# Fitting a nanobody to a barstar family protein

How can a binder cover greasy side chains without stranding the charges that lie among them? That is the problem at this largely helical site on a barstar family protein from Bacillota, where leucines and tryptophans mingle with aspartates and arginines.

Target sequence: MNRYVLNGTAFTSREAAYSYMQQIFRWPDYVSHNLDALWDMLQDLHGVEIEINEARAIPEQLGDYGLRLLDVFGDLQREEGYSVHIYW

Starting nanobody (VHH) sequence: QVQLQESGGGLVQAGGSLRLSCAASGFTVSDYTMGWYRQAPGKEREFVAAIFRDGFPLYADSVKGRFTISRDNAKNTVYLQMNSLKPEDTAVYYCAAFRVLGGRIYQYWGQGTQVTVSS

A model of the two together, with the target as the first chain:
């Protein structure tokens, strides 16, 4: 099972957040920077563990959009084969 | 049919306290990020506090240490305990629920409750 570690302090803007995730997950740079595209790309990983450290930094830096990003990962926990850990 | 109903607003003197309640129906509050927002006349709606689905609370800097968000899953209700109120806290307070499911944003708002803090 592949394991990915994200640090919330890297989510300094919407553009930085998507660039960071693209680097960590090795996604193509043409992927749209929105929640629909994020969900689709995460669905393609299959059988992964994701750890988000310092997660409070995400809404602190991105406001409501940061909460929505975290909710995408939180919802992924309900998918079979995913394990998501959010550490604040 | 999703409904959010706020209660507990009113007129209070500066330094006083109020507890707002938000009763939810049509969904389970622990499946959503629940939040409180406020809007003063002539200003944009602003974030006050939220409680993430795992129970972790978040606050705007202007209310940290004075306000506490909590939820009671058995009553399907979210609360905002507001202490040390200031005239600047005068606003309509809105309860909100949101969740991103399958990439789609589901967002619901209550009708709001007026909080007025007199000096």
């Amino acid at each position: 099972m592949n394991r990915y570690v994200l640090n919330g302090t890297a989510f300094t803007s919407r553009e930085a957040a998507y660039s960071y995730m693209q680097q960590i997950f090795r996604w193509p740079d043409y992927v749209s920077h929105n929640l629909d595209a994020l969900w689709d790309m995460l669905q393609d990983l299959h059988g992964v563990e994701i750890e988000i450290n310092e997660a409070r930094a995400i809404p602190e830096q991105l406001g409501d959009y940061g909460l929505r990003l975290l909710d995408v990962f939180g919802d992924l926990q309900r998918e079979e084969g995913y394990s998501v850990h959010i550490y604040w | 049919q999703v409904q959010l109903q706020e209660s507990g607003g009113g007129l209070v003197q500066a330094g006083g306290s109020l507890r707002l309640s938000c009763a939810a129906s049509g969904f389970t509050v622990s499946d959503y990020t629940m939040g409180w927002y406020r809007q003063a006349p002539g200003k944009e709606r602003e974030f006050v506090a939220a409680i993430f689905r795992d129970g972790f609370p978040l606050y705007a800097d202007s209310v940290k240490g004075r306000f506490t968000i909590s939820r009671d899953n058995a009553k399907n209700t979210v609360y905002l305990q507001m202490n040390s109120l200031k005239p600047e806290d005068t606003a309509v307070y809105y309860c909100a629920a949101f969740r991103v499911l399958g990439g789609r944003i589901y967002q619901y708002w209550g009708q709001g409750t007026q909080v007025t803090v007199s000096s």

All structures and binding outcomes here are computational estimates, and none has been measured. Residues are numbered sequentially along each chain, not by an antibody scheme. Each mutant is made from and compared with the current lead, initially the starting nanobody.

## The CDR2 and CDR3 loops

How would binding shift if the binder took on V100Y and G102E in CDR3?

Prediction: It would likely weaken. The binder's Val100 rests against target Arg68, Asp71 and Val72. Tyrosine gives up Arg68, reaches Trp39, and hydrogen-bonds to Leu35 and Asp36. However, Glu102 brings a negative charge near target Glu79, and binder Asp54 and Ile105 lose some packing. These costs may outweigh the new bonds, though neither mutation is tested alone.

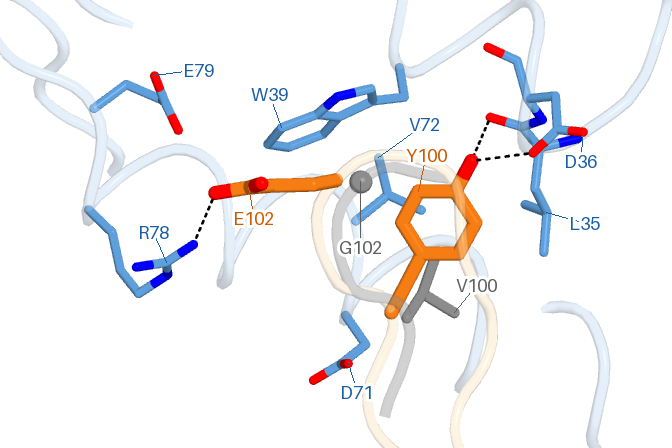
V100Y and G102E near target Leu35, Asp36, Trp39 and Glu79, with old side chains gray, new ones orange and target residues blue. Here and below, any dashes link polar atoms that lie close in one sampled model; a bond that most other predictions lack is treated as absent in the text.

Is F56I, in CDR2, an upgrade?

Prediction: No, a large downgrade. The binder's Phe56 lies against target Arg56 and Trp88, and the mutant cannot be placed reliably. A flat ring probably suits those flat guanidinium and indole groups better than a branched chain does.

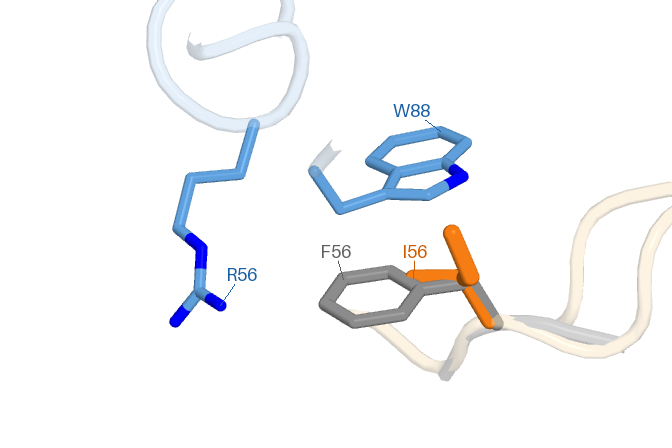
F56I overlaid on the current lead's pose, beside target Arg56 and Trp88.

Would the binder bind better or worse after R99Q and V100K?

Prediction: Much worse, apparently. The binder's Arg99 forms a salt bridge with target Asp75, which glutamine cannot do, while Lys100 puts a charge where valine meets target Arg68 and Val72. Either could hurt, but no dependable model of the complex emerges.

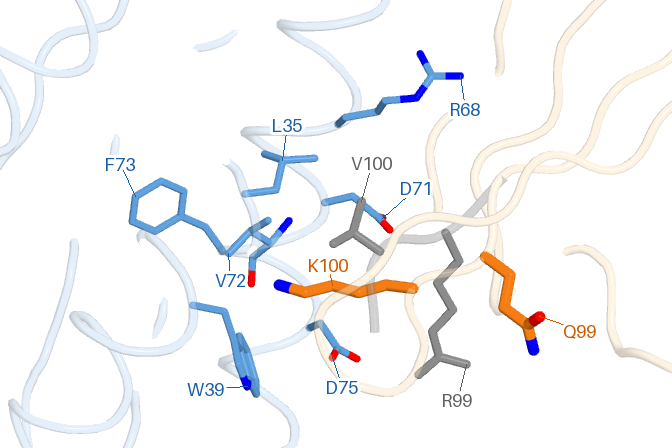
R99Q and V100K overlaid on the current lead's pose, near target Arg68, Asp71, Val72 and Asp75.

Is the binder worse than the current lead after D54I and V100A?

Prediction: Yes, far worse. Isoleucine cannot reproduce the side-chain hydrogen bonding of CDR2's Asp54 to target Trp88, and alanine offers the target's helix less surface than Val100 does. Both explanations are inferences, since the mutant's placement is uncertain.

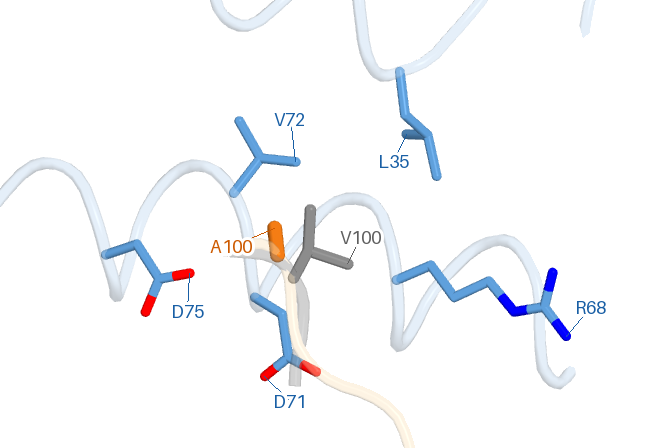
V100A beside target Arg68, Asp71 and Val72.

Does the G103S mutant hold the target more tightly?

Prediction: Seemingly not; its grip loosens greatly. The binder's Gly103 only grazes target Leu35, Asp36 and Trp39, yet serine leaves no convincing bound arrangement. Contacts do not explain this; perhaps CDR3 needs a backbone shape that glycine adopts easily.

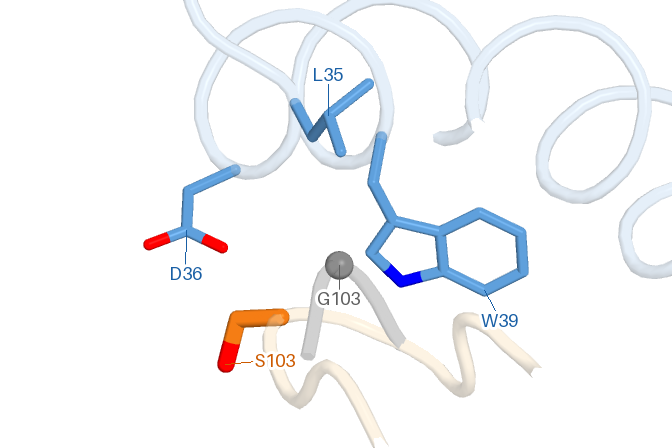
G103S near target Leu35, Asp36 and Trp39.

Does F56G cost anything in binding?

Prediction: Yes, a great deal. Glycine removes the ring that covers target Arg56 and Trp88, and the binding mode becomes unclear. Since isoleucine also fares badly, the aromatic ring itself probably matters.

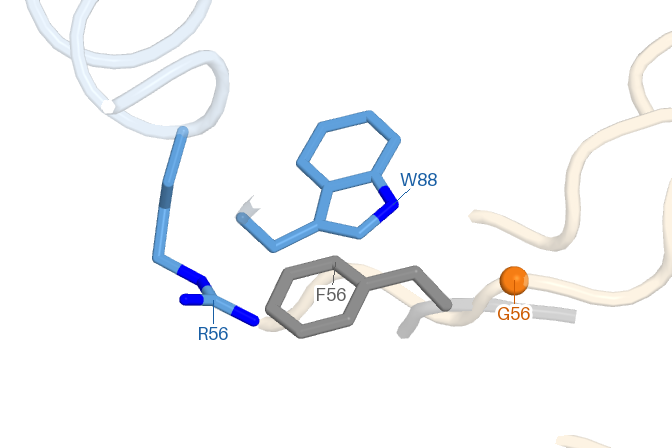
F56G beside target Arg56 and Trp88.

How would binding shift with G102I?

Prediction: It would likely weaken sharply. The binder's Gly102 sits lightly against target Asp36, Trp39 and Asp75. The mutant yields no trustworthy complex, possibly because a side chain branched close to the backbone distorts this loop.

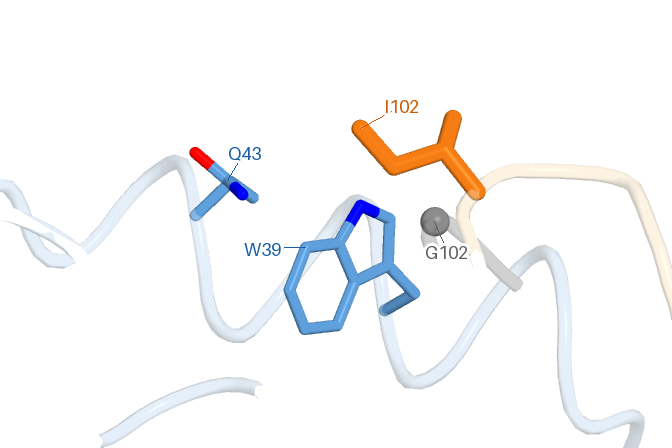
G102I near target Trp39 and Gln43.

Is the pairing of F52V in CDR2 with G102K an upgrade?

Prediction: Yes, and this mutant becomes the current lead. The binder's Phe52 contacts target Leu70, Asp71, Ile86 and Trp88, whereas valine keeps only Trp88. Lys102 lies against target Trp39 and hydrogen-bonds through its backbone to Asp75. Lysine's flexible, positive chain may suit this acidic neighborhood better than isoleucine or glutamate, but the gain cannot be assigned to either mutation alone.

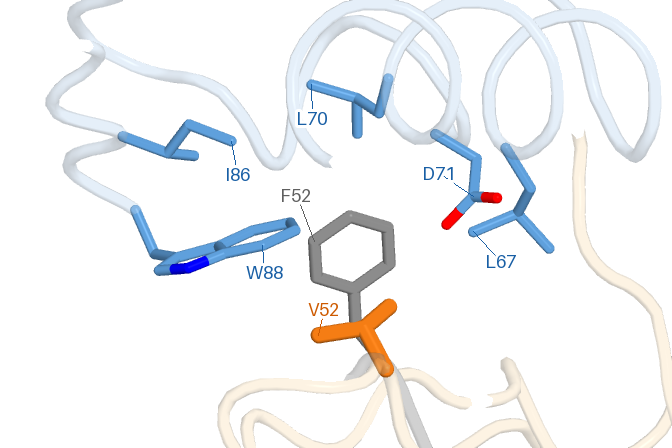
F52V among target Leu67, Leu70, Asp71, Ile86 and Trp88.

Would the binder bind better or worse after V52I?

Prediction: Worse, apparently, so Val52 stays. Both side chains touch target Trp88, and the contacts leave the difference unexplained.

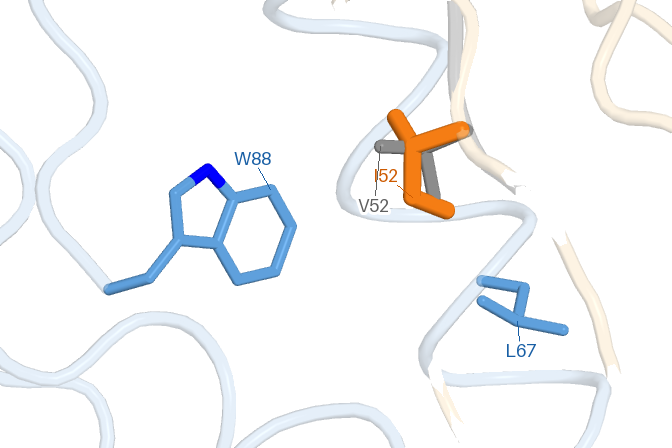
V52I beside target Leu67 and Trp88.

## Around the target's Leu67 and Asp71

Is the binder worse than the current lead after T33I in CDR1?

Prediction: No, it binds better, and T33I is carried forward. The binder's Thr33 scarcely reaches target Asp71, while isoleucine settles against both Asp71 and Leu67. Replacing a hydroxyl with hydrocarbon seems to help, even though binder Arg53 loses its hydrogen bond to the Asp71 backbone.

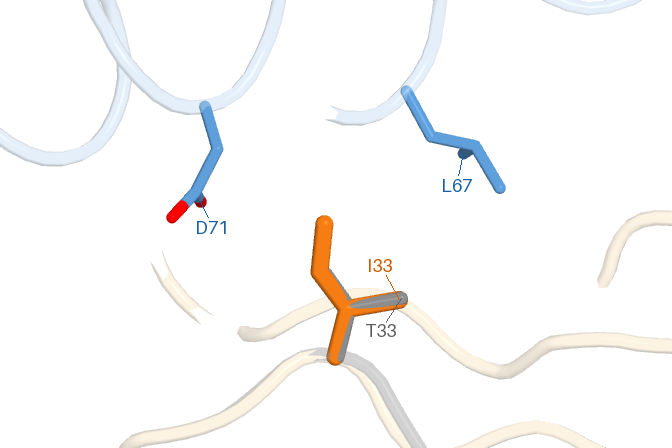
T33I beside target Leu67 and Asp71.

Does the mutant with A50V and R99E hold on more tightly?

Prediction: Seemingly not; its grip is far looser. CDR2's Ala50 just brushes target Leu67. Binder Arg99 now lacks its salt bridge and sits near target Arg78, so reversing its charge might look helpful, but target Asp71 and Asp75 are also nearby. Repulsion there or crowding by Val50 is plausible, with no reliable structure to decide.

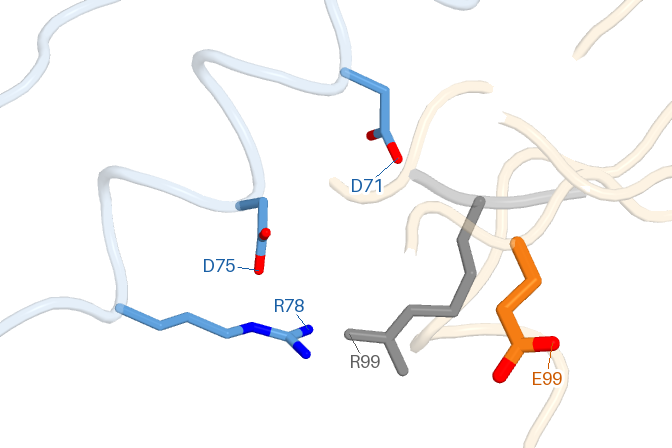
R99E overlaid on the current lead's pose, near target Asp71, Asp75 and Arg78.

Does I33V cost anything in binding?

Prediction: No, it gains binding and becomes the current lead. Valine keeps the contact with target Asp71 and drops Leu67, so reaching Leu67 appears unnecessary here. Valine resembles threonine without the hydroxyl, suggesting that a compact, nonpolar group fits best.

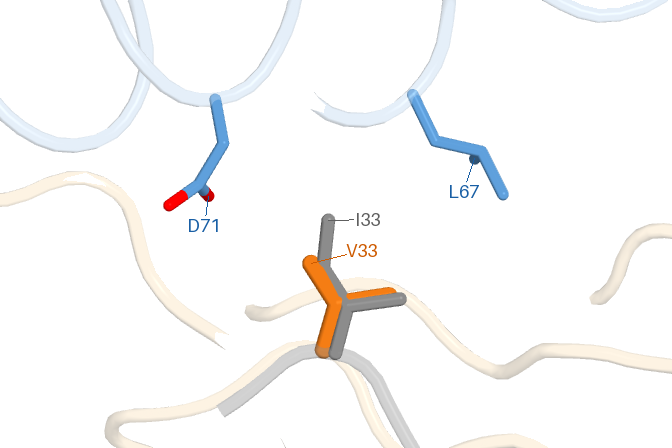
I33V beside target Leu67 and Asp71.

## Across the CDR2 face

How would binding shift if the binder took on L58Y?

Prediction: It would likely weaken. The binder's Leu58 nestles among target Arg56, Pro59 and Trp88. Tyrosine keeps Pro59 but trades the others for Glu60. Leaving that cluster probably costs more than a new contact between binder Phe47 and target Leu67 returns.

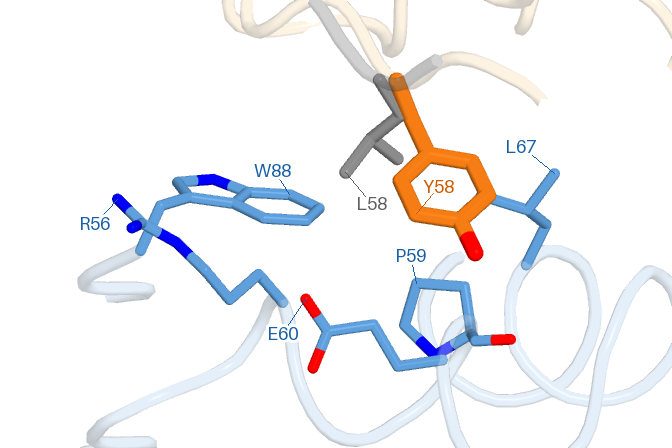
L58Y near target Arg56, Pro59, Glu60 and Trp88.

Is R53Y together with CDR3's F98Q an upgrade?

Prediction: No, a steep downgrade. Tyr53 exchanges a salt bridge with target Asp71 for hydrogen bonds to the backbone of Leu70 and Gly74. Gln98 hydrogen-bonds to target Arg68 and Asp71 but loses phenylalanine's contact with Leu67, which binder Val33 now touches. Binder Asp31 also loses its salt bridge to Arg78, and Val100 its backbone bond to Asp71. The new hydrogen bonds apparently cannot repay these combined losses.

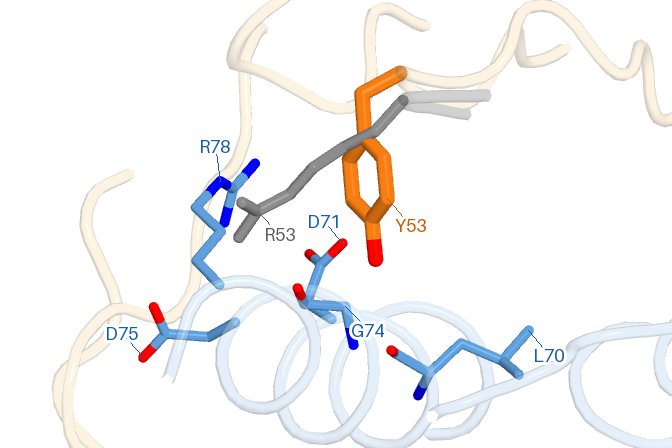
R53Y near target Leu70, Asp71, Gly74 and Arg78.

Would the binder bind better or worse after L58R?

Prediction: Far worse, apparently. Arginine would bring a positive charge to the spot where leucine meets target Arg56, Pro59 and Trp88. Repulsion and excess length are likely causes, although the modelled complex is too uncertain to show them.

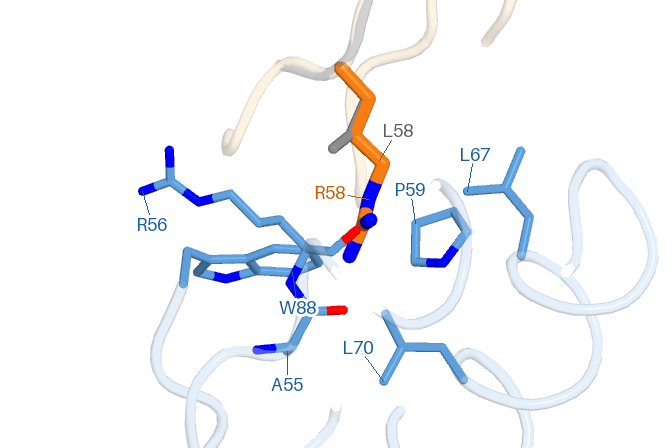
L58R overlaid on the current lead's pose, near target Arg56, Pro59 and Trp88.

Is the binder worse than the current lead after A50P?

Prediction: Yes, it binds worse. Proline makes fuller contact with target Leu67 than alanine does, but it also restricts the backbone and removes an amide hydrogen, which may disturb the base of CDR2.

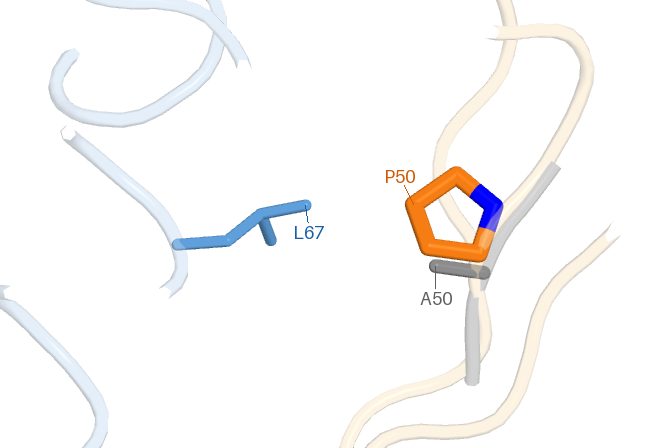
A50P beside target Leu67.

## The whole interface

The best design in the series carries T33V, F52V and G102K. It is predicted to bind far better than the starting nanobody, with a confidently modelled interface.

Final sequence: QVQLQESGGGLVQAGGSLRLSCAASGFTVSDYVMGWYRQAPGKEREFVAAIVRDGFPLYADSVKGRFTISRDNAKNTVYLQMNSLKPEDTAVYYCAAFRVLKGRIYQYWGQGTQVTVSS

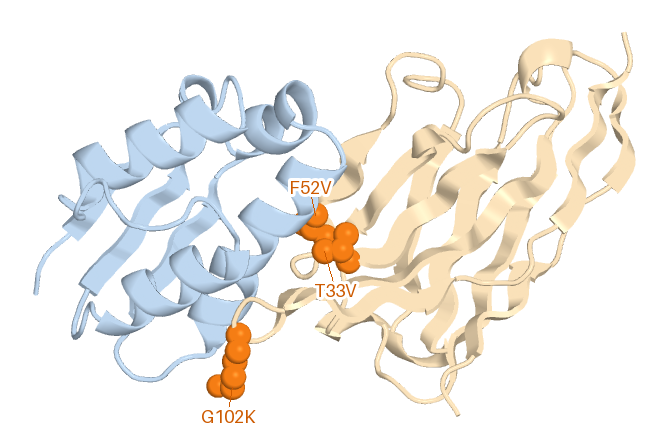
The final complex, with the target pale blue, the binder pale orange and side chains that differ from the start as orange spheres.

Around the target's Trp88, the predictions favor an aromatic ring at binder position 56 and leucine at 58, with Asp54 supplying a hydrogen bond and valine preferred to isoleucine at 52. Along the target helix bearing Leu67 and Asp71, they favor a compact nonpolar residue at 33 and retain the binder's hydrophobic Phe98 and Val100. Binder Asp31 and Arg53 provide salt bridges to target Arg78 and Asp71, respectively. Near target Trp39, they favor glycine at binder position 103 and lysine at 102, the latter introduced only alongside Val52.

The predictions disfavor removing the ring at 56, tyrosine or arginine at 58, isoleucine at 102 and proline at 50. They also caution against giving up existing packing and salt bridges for extra hydrogen bonds.